Interviewer: The target is a HicB family protein: MKTFTFKAVVEKDDGKWVAYVAELRDKGGATWGDTREEAIRNLEEVIRLLLEDMEECGELNLFEEKLRKKGVKISLEPFISVTV

The starting design is an antibody Fv: VH: QVQLQESGPGLVKPSETLSLTCTVSGGSITSLMYSWGWIRQPPGKGLEWIGSIYHDGITYYNPSLKSRVTISVDTSKNQFSLKMNSMTAADTAVYYCARQSSGYKKNGNYEFGIPFDYWGQGTLVTVSS VL: QSALTQPPSVSGAPGQRVAISCTGSSANVSPRSIFHWYQQLPRTAPKLLIYGSSVRLSGVPDRFSGSQSGTSASLVITGLQPEDEADYFCQSTRLSTQITVFGTGTKVTVL

Backbone model:
Amino acid sequence: MKTFTFKAVVEKDDGKWVAYVAELRDKGGATWGDTREEAIRNLEEVIRLLLEDMEECGELNLFEEKLRKKGVKISLEPFISVTV
Amino acid sequence: QVQLQESGPGLVKPSETLSLTCTVSGGSITSLMYSWGWIRQPPGKGLEWIGSIYHDGITYYNPSLKSRVTISVDTSKNQFSLKMNSMTAADTAVYYCARQSSGYKKNGNYEFGIPFDYWGQGTLVTVSS
Amino acid sequence: QSALTQPPSVSGAPGQRVAISCTGSSANVSPRSIFHWYQQLPRTAPKLLIYGSSVRLSGVPDRFSGSQSGTSASLVITGLQPEDEADYFCQSTRLSTQITVFGTGTKVTVL
């Protein structure tokens, strides 16, 4: 079980809230919500689905290596929950 | 109320570059809630996604077409465009522009999907018949 | 080769049930891919019918239903009506690459 920690960007956009992380923009890691809090929750779910998809397709290890080169921290055991 | 309209030449000579523009009205292209896509359909055949772009320039391409396709955005005109190099007869098709959603909420639950919910009317592009 | 596989045609009499399969390969879908369905009437642009594998767009009759199992999806039309005669396309997007693939298309004929 791995924990990834990302910095979220959350911006107001035409009465809605858009959320994304820079490290996943080339993989569609963006979403939105009616409130800032909802956009953050939706972003967490999008990121989870993206990482799980990469794991099931055998692509997660390459992505982890790219993140390490950019200085993103990846936590293995114990499980750590991070609130943004 | 969002409407999309394709414009560009209906005839392209072999080996030349196709250039199409999609004008968006009834909504702004400058939002990360949506991306903007190009899809084509050869006569009597199925749909082929060409690529999609966000207004900030992040772009996704069909890998089989990527080497000869460029999608761009002009936020000041509320437009996005397609350039496709080295056209051949196999590229004869109806070309559509369409809107994609980055996410989709319904009934209080987040629904993750990228549907094409608004389409232009399509424009036929013929490569020298 | 990169398209989702659909039967070329299905047919049924008014009131009958038809089903359209949509099958991906490991090259273009994963178990987490999300499927959408479009109806295309002659000489018109495709129209979104079902998104998120099973959610009907507002105004779509409840005789249309969608489902997904792994890398395959299905569209079912119960109580087939003459106005349902059209081409139907599935579409998926692979989450980790954002690559979108359409199905080969299915012509529904109402007898």

How does it sit?

Designer: Every structure and outcome here comes from computation, with no affinity measured. H: and L: mark the antibody's heavy and light chains, each numbered sequentially; unprefixed residues are the target's. CDR-H1 lies on the strands near Asp13, Val18 and Trp32, and CDR-H2 meets the loop from Arg25 to Gly28. CDR-H3 reaches Thr31 and the helix carrying Asn42 and Val46, while the light chain faces acidic Glu52, Asp53 and Glu56. The best design so far serves as the template for each mutant.

Interviewer: What does H:Ser31Asp do?

Designer: It is predicted to bind far worse. The serine hydrogen-bonds to Asp13, whereas the mutant has no reliable modelled placement. Adding negative charge beside Asp13 and Asp14 probably causes repulsion.

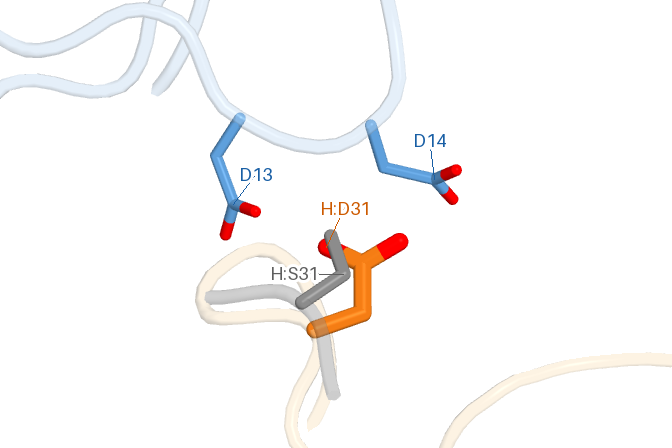
H:Ser31Asp near Asp13 and Asp14, with the old side chain gray, the new one orange and target residues blue. Dashes in these pictures mark polar contacts in a single prediction; only those that persist from model to model count as bonds in the text.

Interviewer: And H:Leu32Ile/H:Gly103Glu/H:Tyr110Val?

Designer: Predicted binding is weaker. H:Ile32 still rests on Val18 and Tyr20 and adds Arg25, but the backbone hydrogen bond to Asp13 goes. H:Glu103 only grazes Trp32. H:Val110 retains Asn42 and meets Glu45, but loses the tyrosine's Val46 contact and hydrogen bond to Thr31. Any of the three could be responsible.

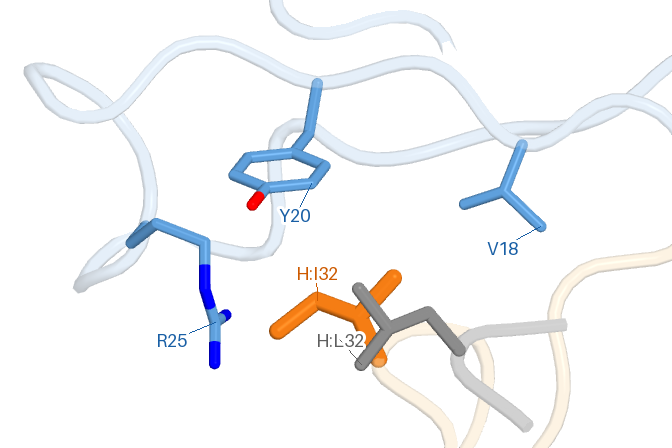
H:Leu32Ile with Val18, Tyr20 and Arg25.

Interviewer: What about H:Met33Arg?

Designer: It scores level with the template, which stays. Arginine preserves methionine's packing on Lys16 and Trp32, adding Val18 and a salt bridge to Asp13. Two light-chain contacts with Asp53 disappear, perhaps offsetting that gain.

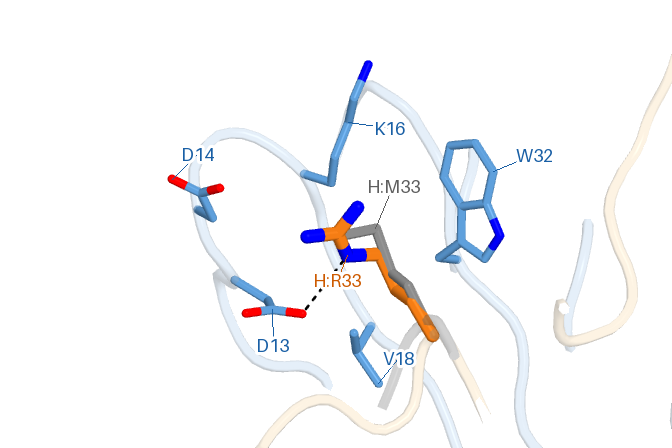
H:Met33Arg among Asp13, Asp14, Lys16, Val18 and Trp32.

Interviewer: How does H:Lys105His fare?

Designer: It is predicted to be harmless, though not helpful enough to keep. The lysine's salt bridges to Asp34 and Glu38 vanish, and histidine finds no stable partner. Those bridges may contribute little, as is common when water competes for charges.

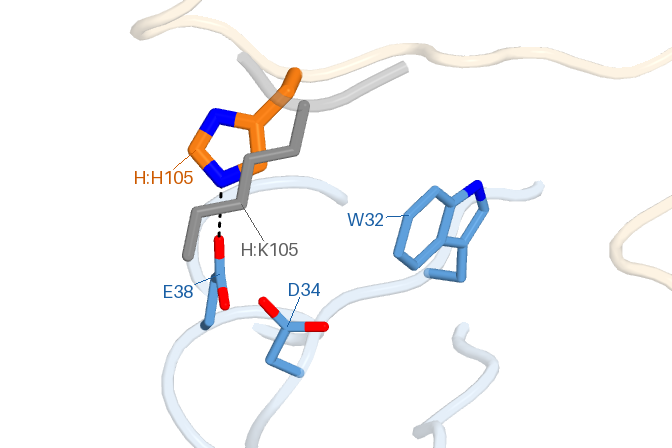
H:Lys105His with Trp32, Asp34 and Glu38.

Interviewer: What happens with H:Tyr60Phe?

Designer: This mutant is predicted to bind better and becomes the template. Removing the hydroxyl costs hydrogen bonds to the backbone of Arg25 and Gly28, but the ring keeps Asp26 and gains Lys27, while H:Leu32 picks up Arg25. The ring may settle better against this loop without a polar group to satisfy.

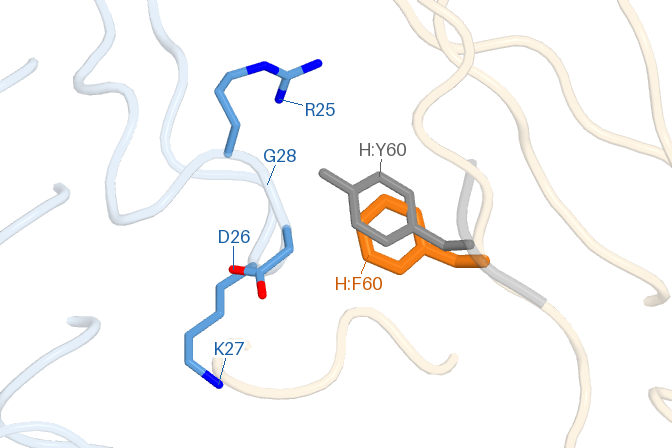
H:Tyr60Phe against Arg25, Asp26, Lys27 and Gly28.

Interviewer: And H:Phe60Leu/H:Tyr104Arg/L:Arg94Gln?

Designer: Together they are predicted to impair binding. Leucine loses Lys27 and scarcely reaches Asp26, while H:Arg104 lies on Trp32 as the tyrosine does. L:Arg94 forms a salt bridge with Asp53 in this template, which neutral glutamine cannot replace. Either loss could matter.

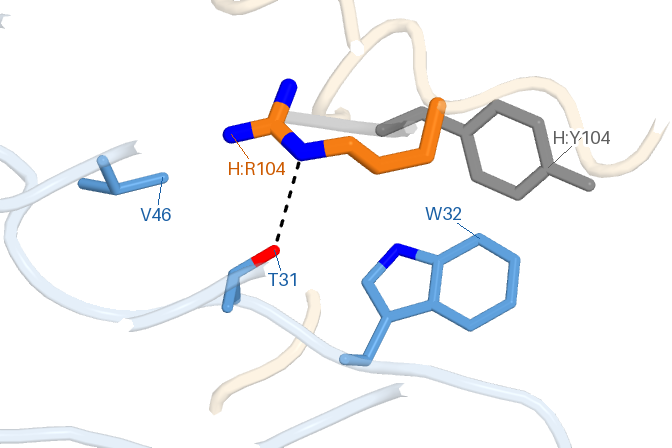
H:Tyr104Arg with Thr31, Trp32 and Val46.

Interviewer: What of H:Ser31Asp/H:Gly103Ile/L:Arg94Asn?

Designer: That scores far below the template. H:Asp31 trades a hydrogen bond for proximity to the like charges of Asp13 and Asp14, and L:Asn94 forfeits the Asp53 bridge. Isoleucine reaches Val46, which glycine does not, but H:Tyr110 loses that contact. The aspartate is the leading suspect, given its predicted harm alone.

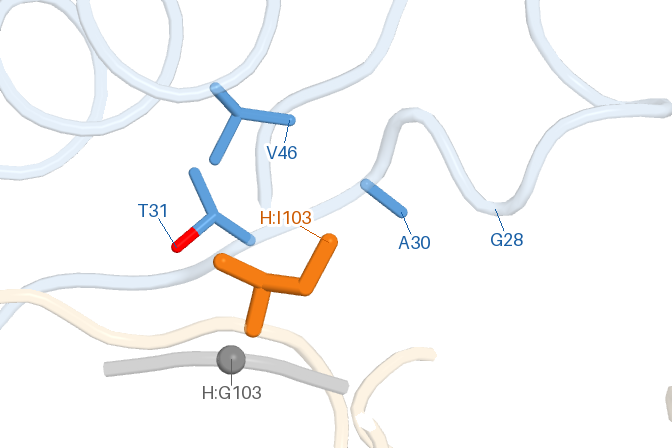
H:Gly103Ile with Gly28, Ala30, Thr31 and Val46.

Interviewer: How about H:Tyr54His?

Designer: It is predicted to be harmful. Tyrosine only brushes Arg25 and Gly28 here, and histidine brushes Arg25, so direct contacts explain little. The effect may be indirect, since H:Leu32 loses Arg25 and H:Tyr110 loses Val46.

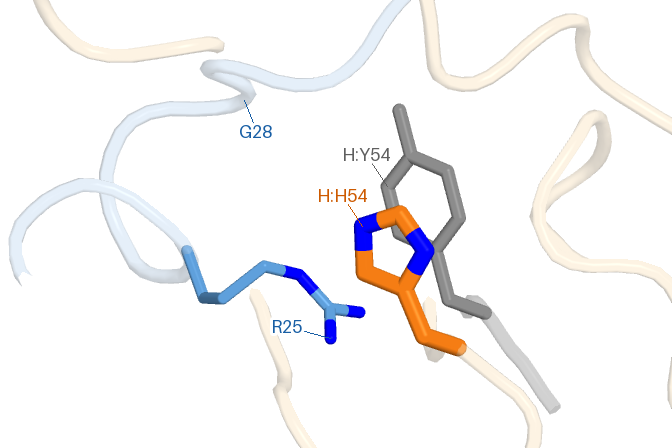
H:Tyr54His near Arg25 and Gly28.

Interviewer: What comes of H:Met33Arg/H:Phe112Tyr/L:Ser96His?

Designer: Predicted binding is stronger, and all three enter the template. H:Arg33 bridges to both Asp13 and Asp14, and H:Tyr112 maintains phenylalanine's packing on Val46. L:His96 preserves serine's hydrogen bonds to Asp53 and contact with Met54, then extends to Cys57 and hydrogen-bonds to Glu59. That longer polar reach is a plausible contributor, especially as the arginine alone makes no difference on the starting design, but nothing isolates it.

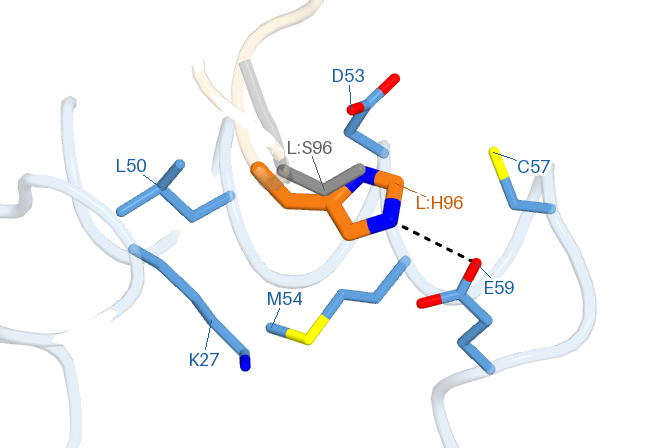
L:Ser96His with Lys27, Leu50, Asp53, Met54, Cys57 and Glu59.

Interviewer: And H:Asp56Trp/H:Ser101Tyr/L:Arg32Asn?

Designer: The mutant is predicted to bind much worse. Tryptophan replaces the salt bridge to Arg25 with packing on Arg25 and Gly29. Asparagine touches Leu49 but reduces the Glu52 bridge to a hydrogen bond. H:Tyr101 makes no lasting contact where serine skims Trp32. Losing both charge pairs may explain the drop.

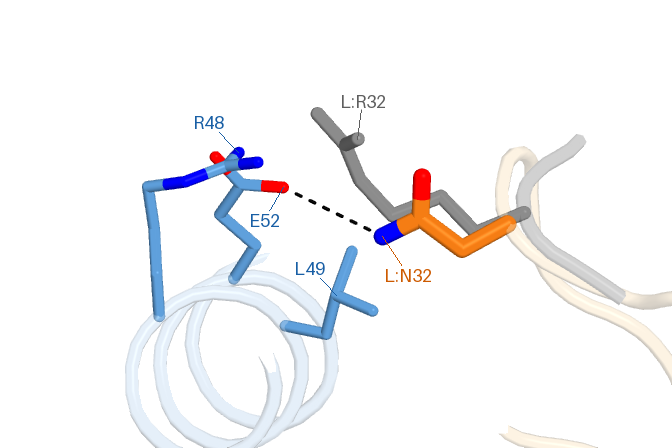
L:Arg32Asn with Arg48, Leu49 and Glu52.

Interviewer: What does H:Ser31Lys/H:Tyr110Thr/L:Leu95Lys give?

Designer: Predicted binding is far weaker. H:Lys31 gains a salt bridge to Asp14 but gives up serine's hydrogen bond to Asp13. Threonine touches Val46 and hydrogen-bonds to Asn42, yet loses the tyrosine's hold on Thr31. L:Lys95 meets Leu49 instead of leucine's partner, Asp53. Blame cannot be divided, but adding positive charge near an acidic surface is evidently no guarantee.

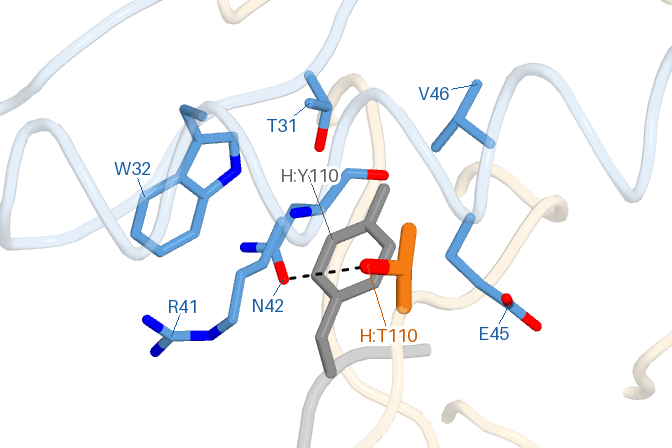
H:Tyr110Thr with Thr31, Trp32, Asn42, Glu45 and Val46.

Interviewer: What about H:Arg33Met/H:Ile58Ser/L:His96Arg?

Designer: It scores below the template. Methionine packs much as arginine does but cannot bridge to Asp13 and Asp14. Small H:Ser58 largely lets go of Arg25. L:Arg96 forms a salt bridge with Glu59 but lacks histidine's hydrogen bonds to Asp53. Each gives something up, so the cause is unresolved.

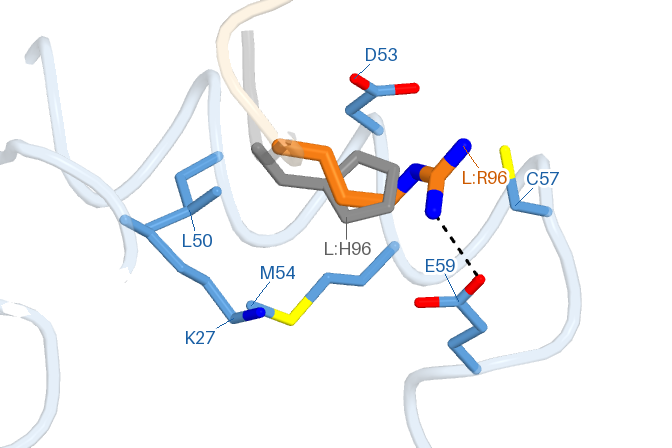
L:His96Arg with Lys27, Leu50, Asp53, Met54, Cys57 and Glu59.

Interviewer: And H:Phe60Ile/H:Ser102Tyr/L:Arg94Lys?

Designer: These are predicted to impair binding. Phenylalanine spans Asp26, Lys27 and Gly28, whereas isoleucine covers only Asp26. H:Tyr102 leans on Ala30 more than serine does. Lysine keeps the charge at L:94 yet misses Asp53, suggesting that arginine's reach and shape matter to that bridge.

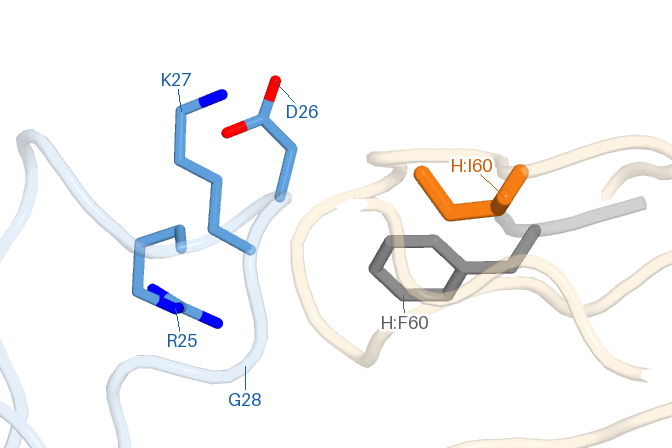
H:Phe60Ile against Arg25, Asp26, Lys27 and Gly28.

Interviewer: How does H:Ser102Ile do?

Designer: Predicted binding is about the same, so the template stands. Where serine just grazes Ala30, isoleucine packs against Ala30, Thr31 and Trp32, with a backbone hydrogen bond to Trp32. H:Phe60 loses Lys27, which may cancel the benefit.

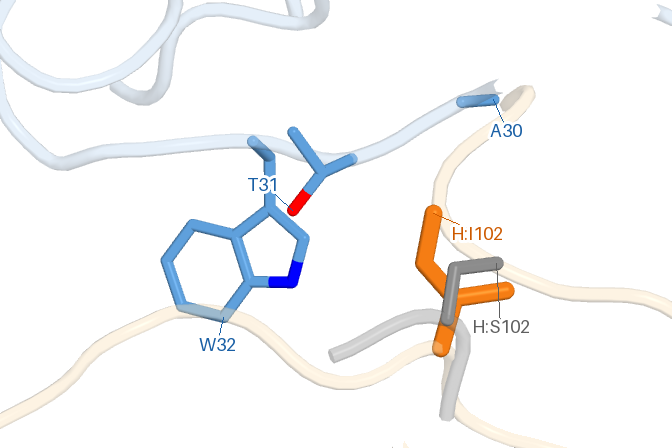
H:Ser102Ile with Ala30, Thr31 and Trp32.

Interviewer: And L:Ile99Val?

Designer: It is predicted to be harmless, with no gain, and is not kept. Neither side chain contacts the target consistently, so trimming one carbon probably leaves the interface undisturbed.

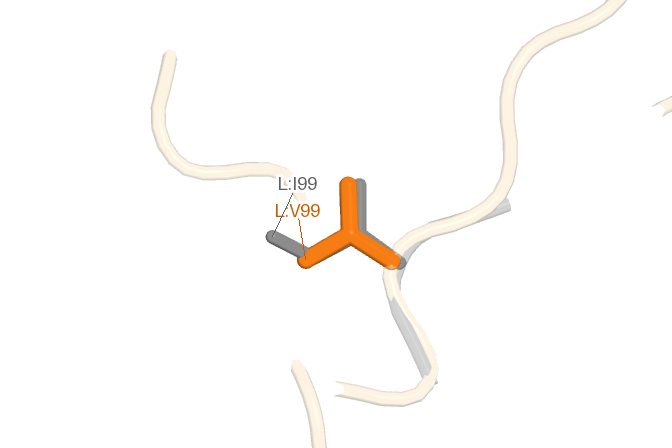
L:Ile99Val, with no target residue close enough to draw.

Interviewer: Which design comes out best?

Designer: The one carrying H:Met33Arg/H:Tyr60Phe/H:Phe112Tyr/L:Ser96His. It is predicted to bind far better than the start, with moderate confidence in the modelled interface.

Its sequence is: VH: QVQLQESGPGLVKPSETLSLTCTVSGGSITSLRYSWGWIRQPPGKGLEWIGSIYHDGITFYNPSLKSRVTISVDTSKNQFSLKMNSMTAADTAVYYCARQSSGYKKNGNYEYGIPFDYWGQGTLVTVSS VL: QSALTQPPSVSGAPGQRVAISCTGSSANVSPRSIFHWYQQLPRTAPKLLIYGSSVRLSGVPDRFSGSQSGTSASLVITGLQPEDEADYFCQSTRLHTQITVFGTGTKVTVL

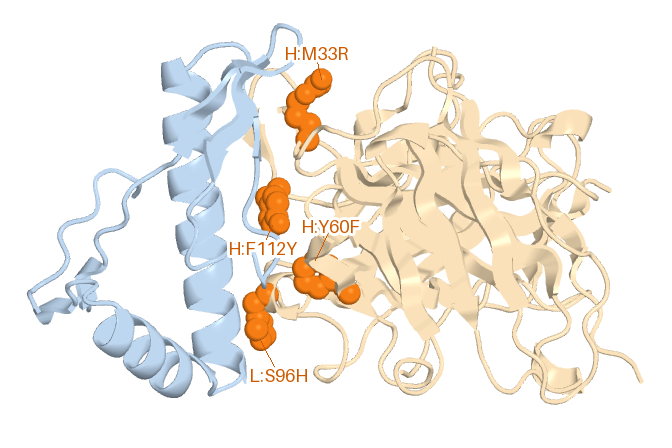
The final complex, with the target pale blue, the binder pale orange and side chains that differ from the start as orange spheres.

Interviewer: What does this target want from a binder?

Designer: The predictions favor phenylalanine at H:60 against the Asp26 to Gly28 loop, tyrosine retained at H:54, and a small, neutral hydrogen-bond donor at H:31 facing Asp13. Those preferences have support from single substitutions.

More tentatively, they favor arginines at H:33, L:32 and L:94 facing the acidic patches, and histidine at L:96 spanning Asp53 and Glu59. Arg25 suits aspartate at H:56 with isoleucine at H:58, and tyrosine at H:110 links Thr31 to the helix. H:102, H:105 and L:99 tolerate the single substitutions tried.

Above all, the predictions argue against negative charge at H:31. Combinations that put aliphatic residues at H:60, shrink H:110 or remove the salt bridges to Arg25, Glu52 or Asp53 also fare poorly.